The starting design is an 85-residue minibinder that lays its third and fourth helices and its tail against the ribonuclease VapC from Pseudomonadota.

Target sequence: MVLVDTSAWVDFFNGHASAEARTLQRLIASDEVIAITGVILTEILSGLKTETQATKVGDLLSVFEYLDGLTQQDYLLAAKIYRTCRGRGTTLSSTVDCLIAQLALSRNCWLLTKDKDFQLIKKFFPLKLWKIEA

Starting binder: MTEYERYKKEFDENLENLSPEELKKAMDEVFESGDVVAGFALMSFFKDFHEKNKSDKEKAKTLRRFAQMVFLWLVVIPPVDISFN

The predicted pose of the binder on its target:
Amino acid sequence: MVLVDTSAWVDFFNGHASAEARTLQRLIASDEVIAITGVILTEILSGLKTETQATKVGDLLSVFEYLDGLTQQDYLLAAKIYRTCRGRGTTLSSTVDCLIAQLALSRNCWLLTKDKDFQLIKKFFPLKLWKIEA
Amino acid sequence: MTEYERYKKEFDENLENLSPEELKKAMDEVFESGDVVAGFALMSFFKDFHEKNKSDKEKAKTLRRFAQMVFLWLVVIPPVDISFN
């Protein structure tokens, strides 16, 4: 199961030929189960200009596996990811990345992302990052 | 009744009893037509049919693949008018 974050989805929908967008297209054409979570869905849909576009993209994304929401324990552990990284000299740009990382860890998912903060999290946590090949 | 609703009703009534080969032929006919509204209705049909058949592992896998093929056709092969801020 591969959890795909907002940055890869935005490149894919914009038609950008990034390595992440090409990897996402290959994953969609494969047997891999692709997952999306509510946080990622909110970030994607909030970036669209019109309600018509938001409905269309929401319908498109509905074909993928929806991971259920965060528990209180997930929020507590995500905060620990943030504090652990900061205590080791790495200040992450967003606590939302910690929530996404926590879901990937707790559900044993691979994560496909452009965001380099996940590489920083991977230094201290057994986060599985999907390999990007050009 | 919208064009989407007409297609969705047609697919719901006519596609559930088809073999995987027949479903793929129906999908290829929608792709050849270039009809984006039919494409969205077909994607919705495969998504719903996948949910109905989650207990049949091989059928669910095939239906998920078909839904994702329609997704790719809607987004990648024909231009999709999507704008981000």

In the middle of the interface, binder Phe71 sits among the target's hydrophobic Phe12, Phe13, Ile28, Leu60, Val63 and Phe64. At the edges, binder Lys61 and Arg65 pair with target Asp31, while the tail's Phe84 lies by target Val10 and Gly47.

All structures and outcomes here are predictions, with no binding measurements behind them. Each trial mutates the parent, meaning the best binder so far.

## Trial 1

Q: What happens with Arg64 to Leu and Phe71 to Leu, both in helix 4?

A: Predicted binding is much weaker. Leu71 loses target Phe13 and Ile28, and position 64 trades a glancing contact with target Asp31 and Val33 for one with Val63. Binder Lys61 also loses its salt bridge. Either mutation could be responsible.

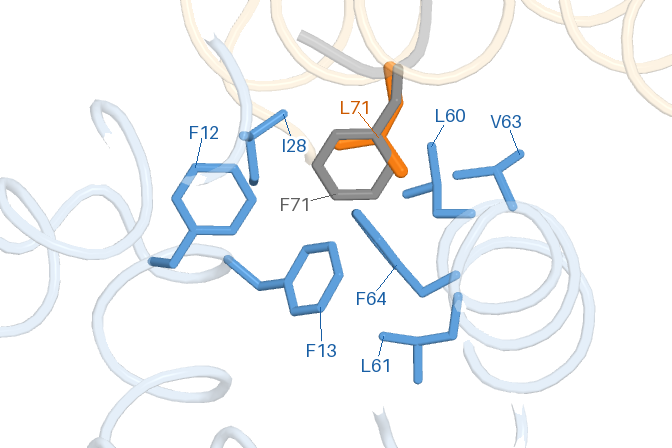
Phe71 to Leu near target Phe12, Phe13 and Ile28, with the old side chain gray, the new one orange and target residues blue. Only one of the repeated predictions is pictured each time, with dashes for its possible hydrogen bonds; the discussion ignores those that don't recur across predictions.

## Trial 2

Q: How do Gln68 to Arg and Pro78 to Lys fare in helix 4?

A: They are predicted to be beneficial, and both enter the parent. Gln68 hydrogen-bonds to the target backbone at Ile28, whereas the longer Arg68 reaches it at Leu27, Ser30 and Glu32. Lys78 meets target Lys56, where proline has no lasting contact, and binder Lys54 gains a salt bridge to target Glu65. The credit belongs to the pair.

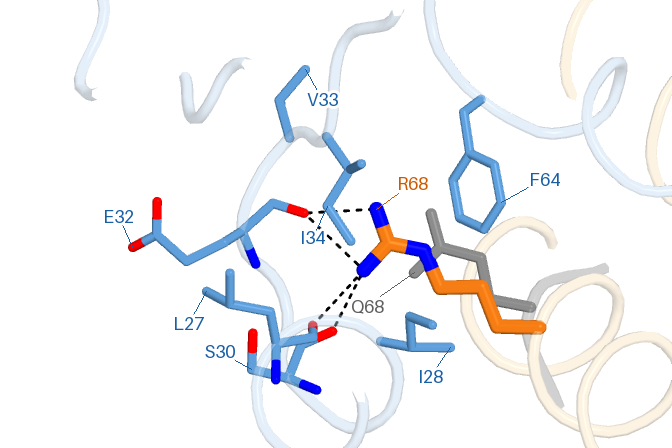
Gln68 to Arg beside target Leu27, Ser30 and Glu32.

## Trial 3

Q: What about Phe40 to Asp in helix 3, with Arg68 to Leu?

A: This is predicted to be strongly deleterious. Asp40 forms a salt bridge with target Lys56 but gives up the ring's contacts with Asp59 and Leu60. Leu68 touches hydrophobic neighbors, yet its side chain cannot donate hydrogen bonds. Both losses may contribute.

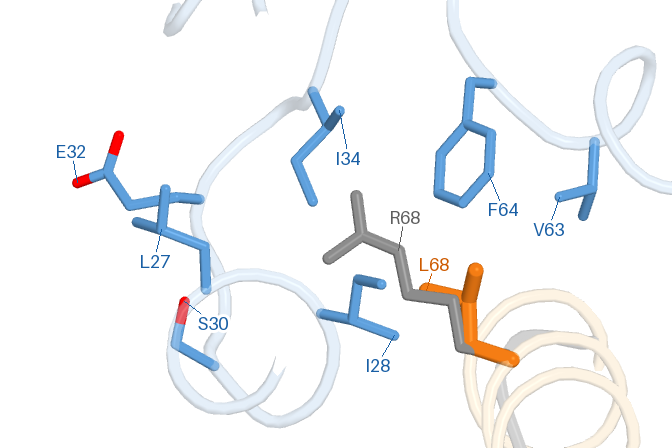
Arg68 to Leu near target Ile28, Val63 and Phe64.

## Trial 4

Q: What follows from Met43 to Phe in helix 3 and Lys61 to Arg in helix 4?

A: Predicted binding is weaker. Phe43 covers target Leu60 and Val63 just as methionine does, so its bulk finds no new partner. Arg61 stays against target Asp31 but loses the salt bridge, a possible cost even though the charge is conserved.

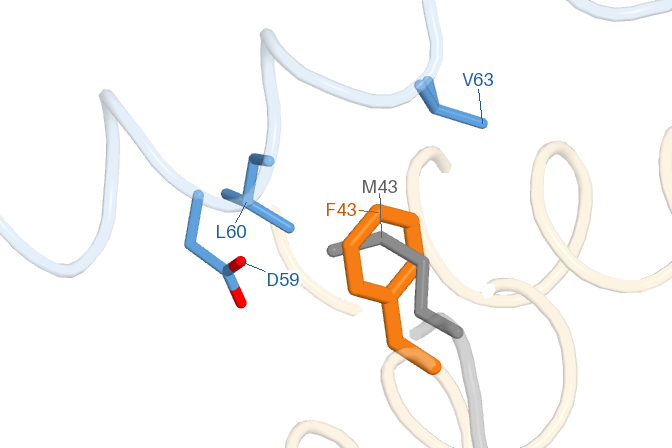
Met43 to Phe beside target Asp59, Leu60 and Val63.

## Trial 5

Q: What does Phe71 to Leu do alone?

A: It is predicted to be neutral, and the parent keeps Phe71. Leucine loses target Phe13 but holds the rest of the hydrophobic patch. This suggests that the drop in trial 1 involves Arg64 to Leu, alone or in combination, although the parents differ.

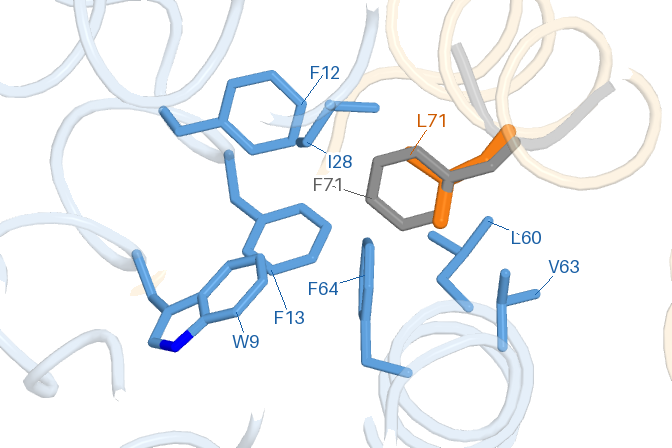
Phe71 to Leu among target Phe12, Phe13, Leu60 and Phe64.

## Trial 6

Q: What comes of Arg68 to Glu, with Pro79 to Ala in the tail?

A: Predicted binding is about the same, and neither is kept. Glu68 abandons arginine's hydrogen bonds and rests on target Phe64, while position 79 stays off the target. New backbone hydrogen bonds from the tail to target Lys49 and Gln53 may compensate, so Arg68 does not appear indispensable.

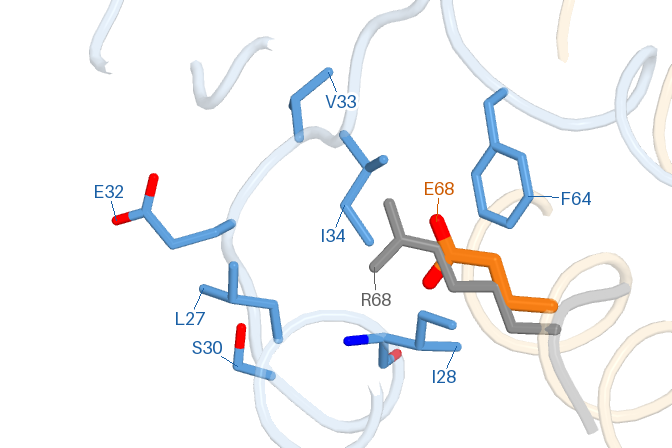
Arg68 to Glu near target Leu27, Glu32 and Phe64.

## Trial 7

Q: How does Phe71 to Tyr affect the design?

A: It is predicted to be highly deleterious. No reliable bound arrangement emerges, so the new contacts are unknown. Plausibly, tyrosine's hydroxyl would be buried in the hydrophobic patch, shedding water without finding a hydrogen-bond partner.

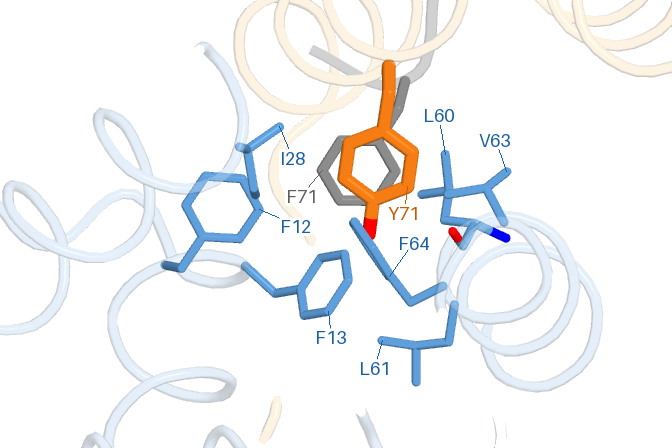
Phe71 to Tyr with target Phe12, Leu60 and Phe64.

## Trial 8

Q: What is the effect of Phe40 to Leu, plus Val75 to Ala in helix 4?

A: The pair weakens predicted binding. Leu40 loses target Lys56 and only grazes Asp59 and Leu60, while Ala75 keeps target Phe12 but loses Phe13. The smaller side chains probably leave the interface less well filled.

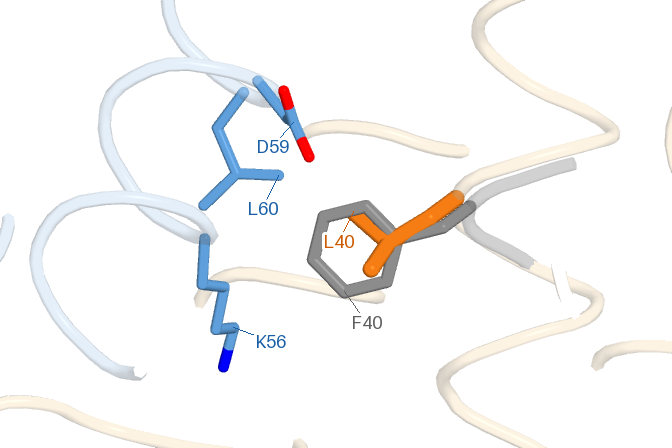
Phe40 to Leu beside target Lys56, Asp59 and Leu60.

## Trial 9

Q: And Phe40 to Val, with Phe84 to Gln in the tail?

A: These are predicted to be deleterious. Val40 merely brushes target Asp59, and the polar Gln84 retains target Val10 but loses Glu43 and Gly47. Removing either ring could explain the result by reducing buried hydrophobic surface.

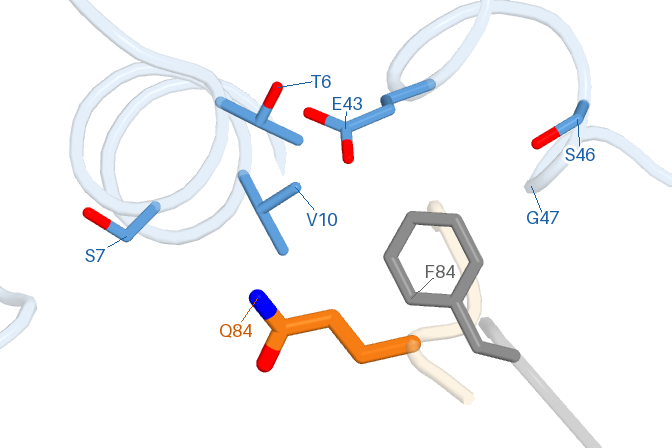
Phe84 to Gln near target Val10, Glu43 and Gly47.

## Trial 10

Q: Where do Arg68 to Gln and Leu74 to Tyr, both in helix 4, lead?

A: They give weaker predicted binding. Gln68 returns to its hydrogen bond with target Ile28, giving up arginine's wider network. Tyr74 sits on target Leu60 as leucine does, adding size and polarity without a new partner. The two effects cannot be separated.

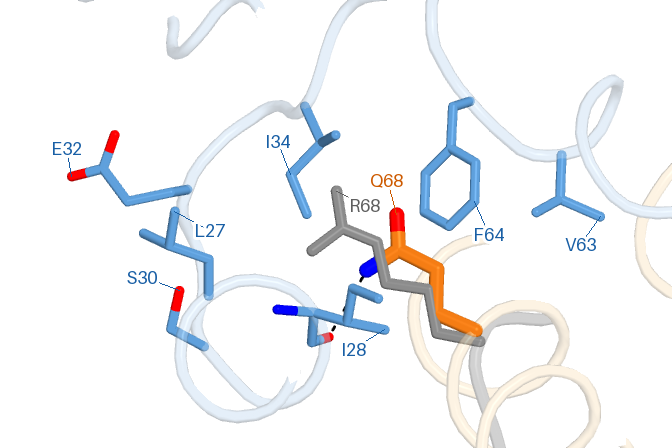
Arg68 to Gln beside target Leu27, Ile28 and Phe64.

## Trial 11

Q: Does Asp81 to Glu in the tail change anything?

A: Predicted binding is stronger, and Glu81 joins the parent. The side chain grows by one methylene and keeps its charge. Both versions only skim target Asn14, Gly47 and Leu48, so the contacts do not explain the gain.

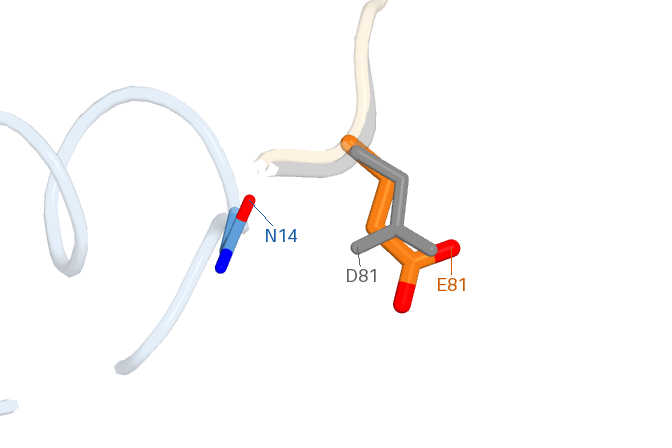
Asp81 to Glu near target Asn14.

## Trial 12

Q: What about Ser83 to Asp, farther along the tail?

A: The mutation is predicted to be neutral and is not retained. Its backbone hydrogen bonding moves from target Gly47 to Lys49 and Gln53, and the new carboxylate pairs with Lys49. Meanwhile, binder Val80 leaves target Phe13 and Val57, which may offset those gains.

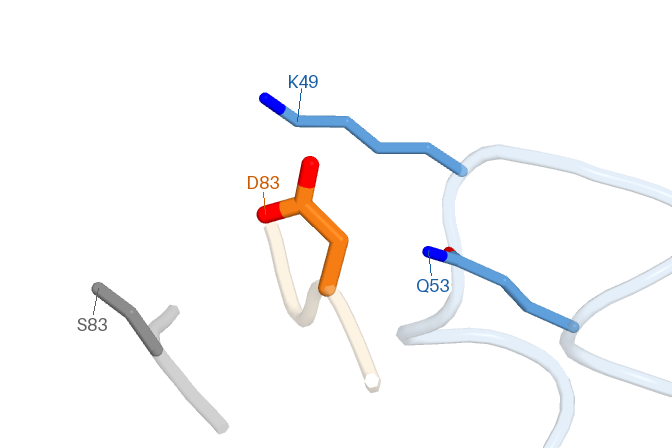
Ser83 to Asp near target Lys49 and Gln53, with the old binder overlaid on the new pose.

## Trial 13

Q: How does the design respond to Phe71 to Trp?

A: Predicted binding weakens. Trp71 keeps phenylalanine's partners, adds target Trp9 and hydrogen-bonds to the backbone of target Leu60. The larger ring may crowd the site, and the tail's contacts also shift, but the cause is unclear.

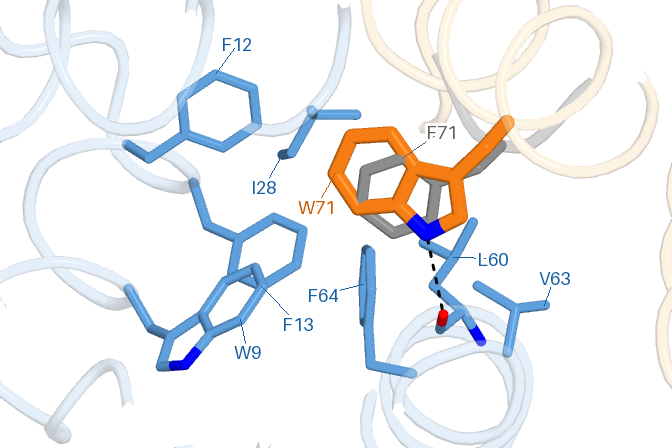
Phe71 to Trp among target Trp9, Phe13 and Leu60.

## Trial 14

Q: What do Lys47 to Glu in helix 3 and Leu74 to Met do together?

A: They are predicted to be strongly deleterious. Glu47 loses target Ser62, though it hydrogen-bonds to the Val63 backbone, and Met74 retains target Leu60. These modest changes hardly explain the drop. Reversing a charge near the target's acidic residues may matter, as may methionine's flexibility.

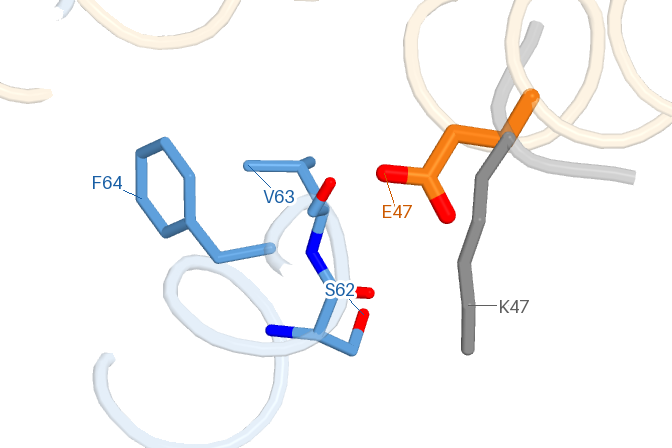
Lys47 to Glu beside target Ser62, Val63 and Phe64.

## Trial 15

Q: What does Phe84 to Trp bring to the tail?

A: Predicted binding is weaker. Trp84 keeps target Val10 and Glu43 but exchanges Gly47 for Thr6, suggesting that the bigger ring sits less comfortably here.

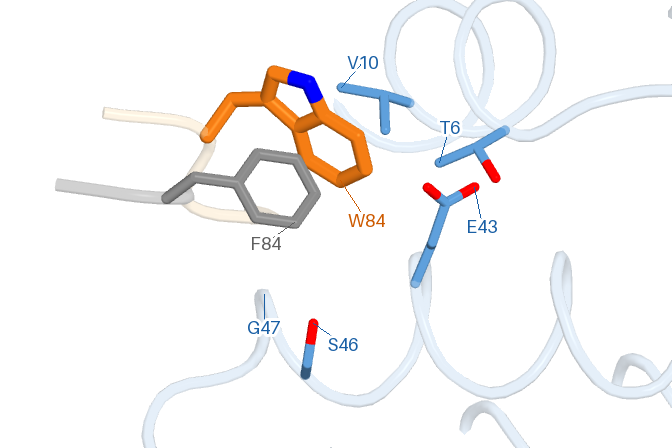
Phe84 to Trp near target Thr6, Val10 and Gly47.

## Trial 16

Q: How do the loop mutations Glu16 to Gly and Pro79 to Lys fare?

A: They are predicted to be beneficial, and both are kept. Neither position holds a lasting target contact before or after. Elsewhere, binder Ala67, Leu72 and Val75 gain target Val63, Ala29 and Leu60, respectively, while other contacts disappear. The effect may be indirect, through loop flexibility or overall charge.

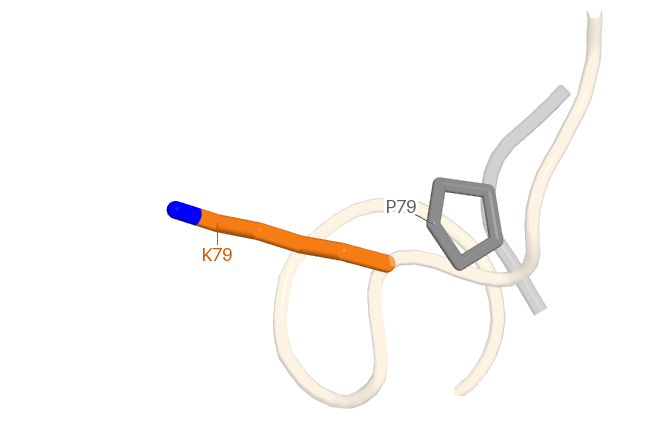
Pro79 to Lys, with no target residue close enough to show.

## What this target wants

Best design overall: MTEYERYKKEFDENLGNLSPEELKKAMDEVFESGDVVAGFALMSFFKDFHEKNKSDKEKAKTLRRFARMVFLWLVVIKKVEISFN

It carries Glu16 to Gly, Gln68 to Arg, Pro78 to Lys, Pro79 to Lys and Asp81 to Glu, and its predicted binding is much stronger than the starting design's.

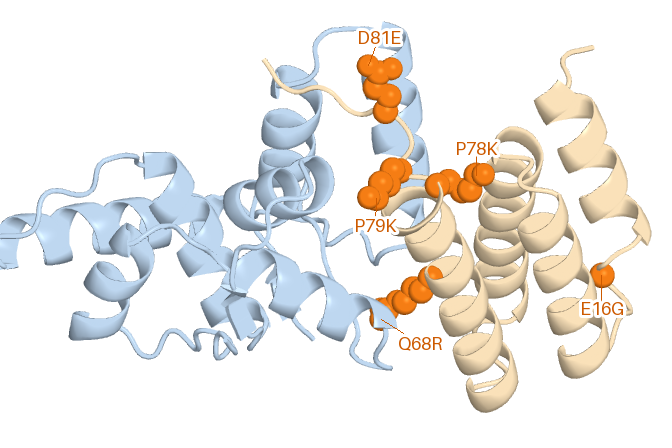
The final complex, with the target pale blue, the binder pale orange and side chains that differ from the start as orange spheres.

The predictions favor a hydrophobic center built around binder Phe71 and supported by Phe40, Met43, Leu74 and Val75, with Phe84 anchoring the tail. Position 71 tolerates leucine, but tyrosine is strongly disfavored there, and tryptophan fares worse than phenylalanine at both 71 and 84.

Around that center, they favor keeping the binder's basic Lys47, Lys61 and Arg64, and pairing Arg68 with Lys78, although Arg68 appears replaceable. In the loops, they prefer Glu81 and the combination of Gly16 with Lys79. They argue against shrinking Phe40 or Val75, enlarging Met43 or Leu74, and removing the positive charge at 47 or 64, though each of these cautions rests on paired mutations.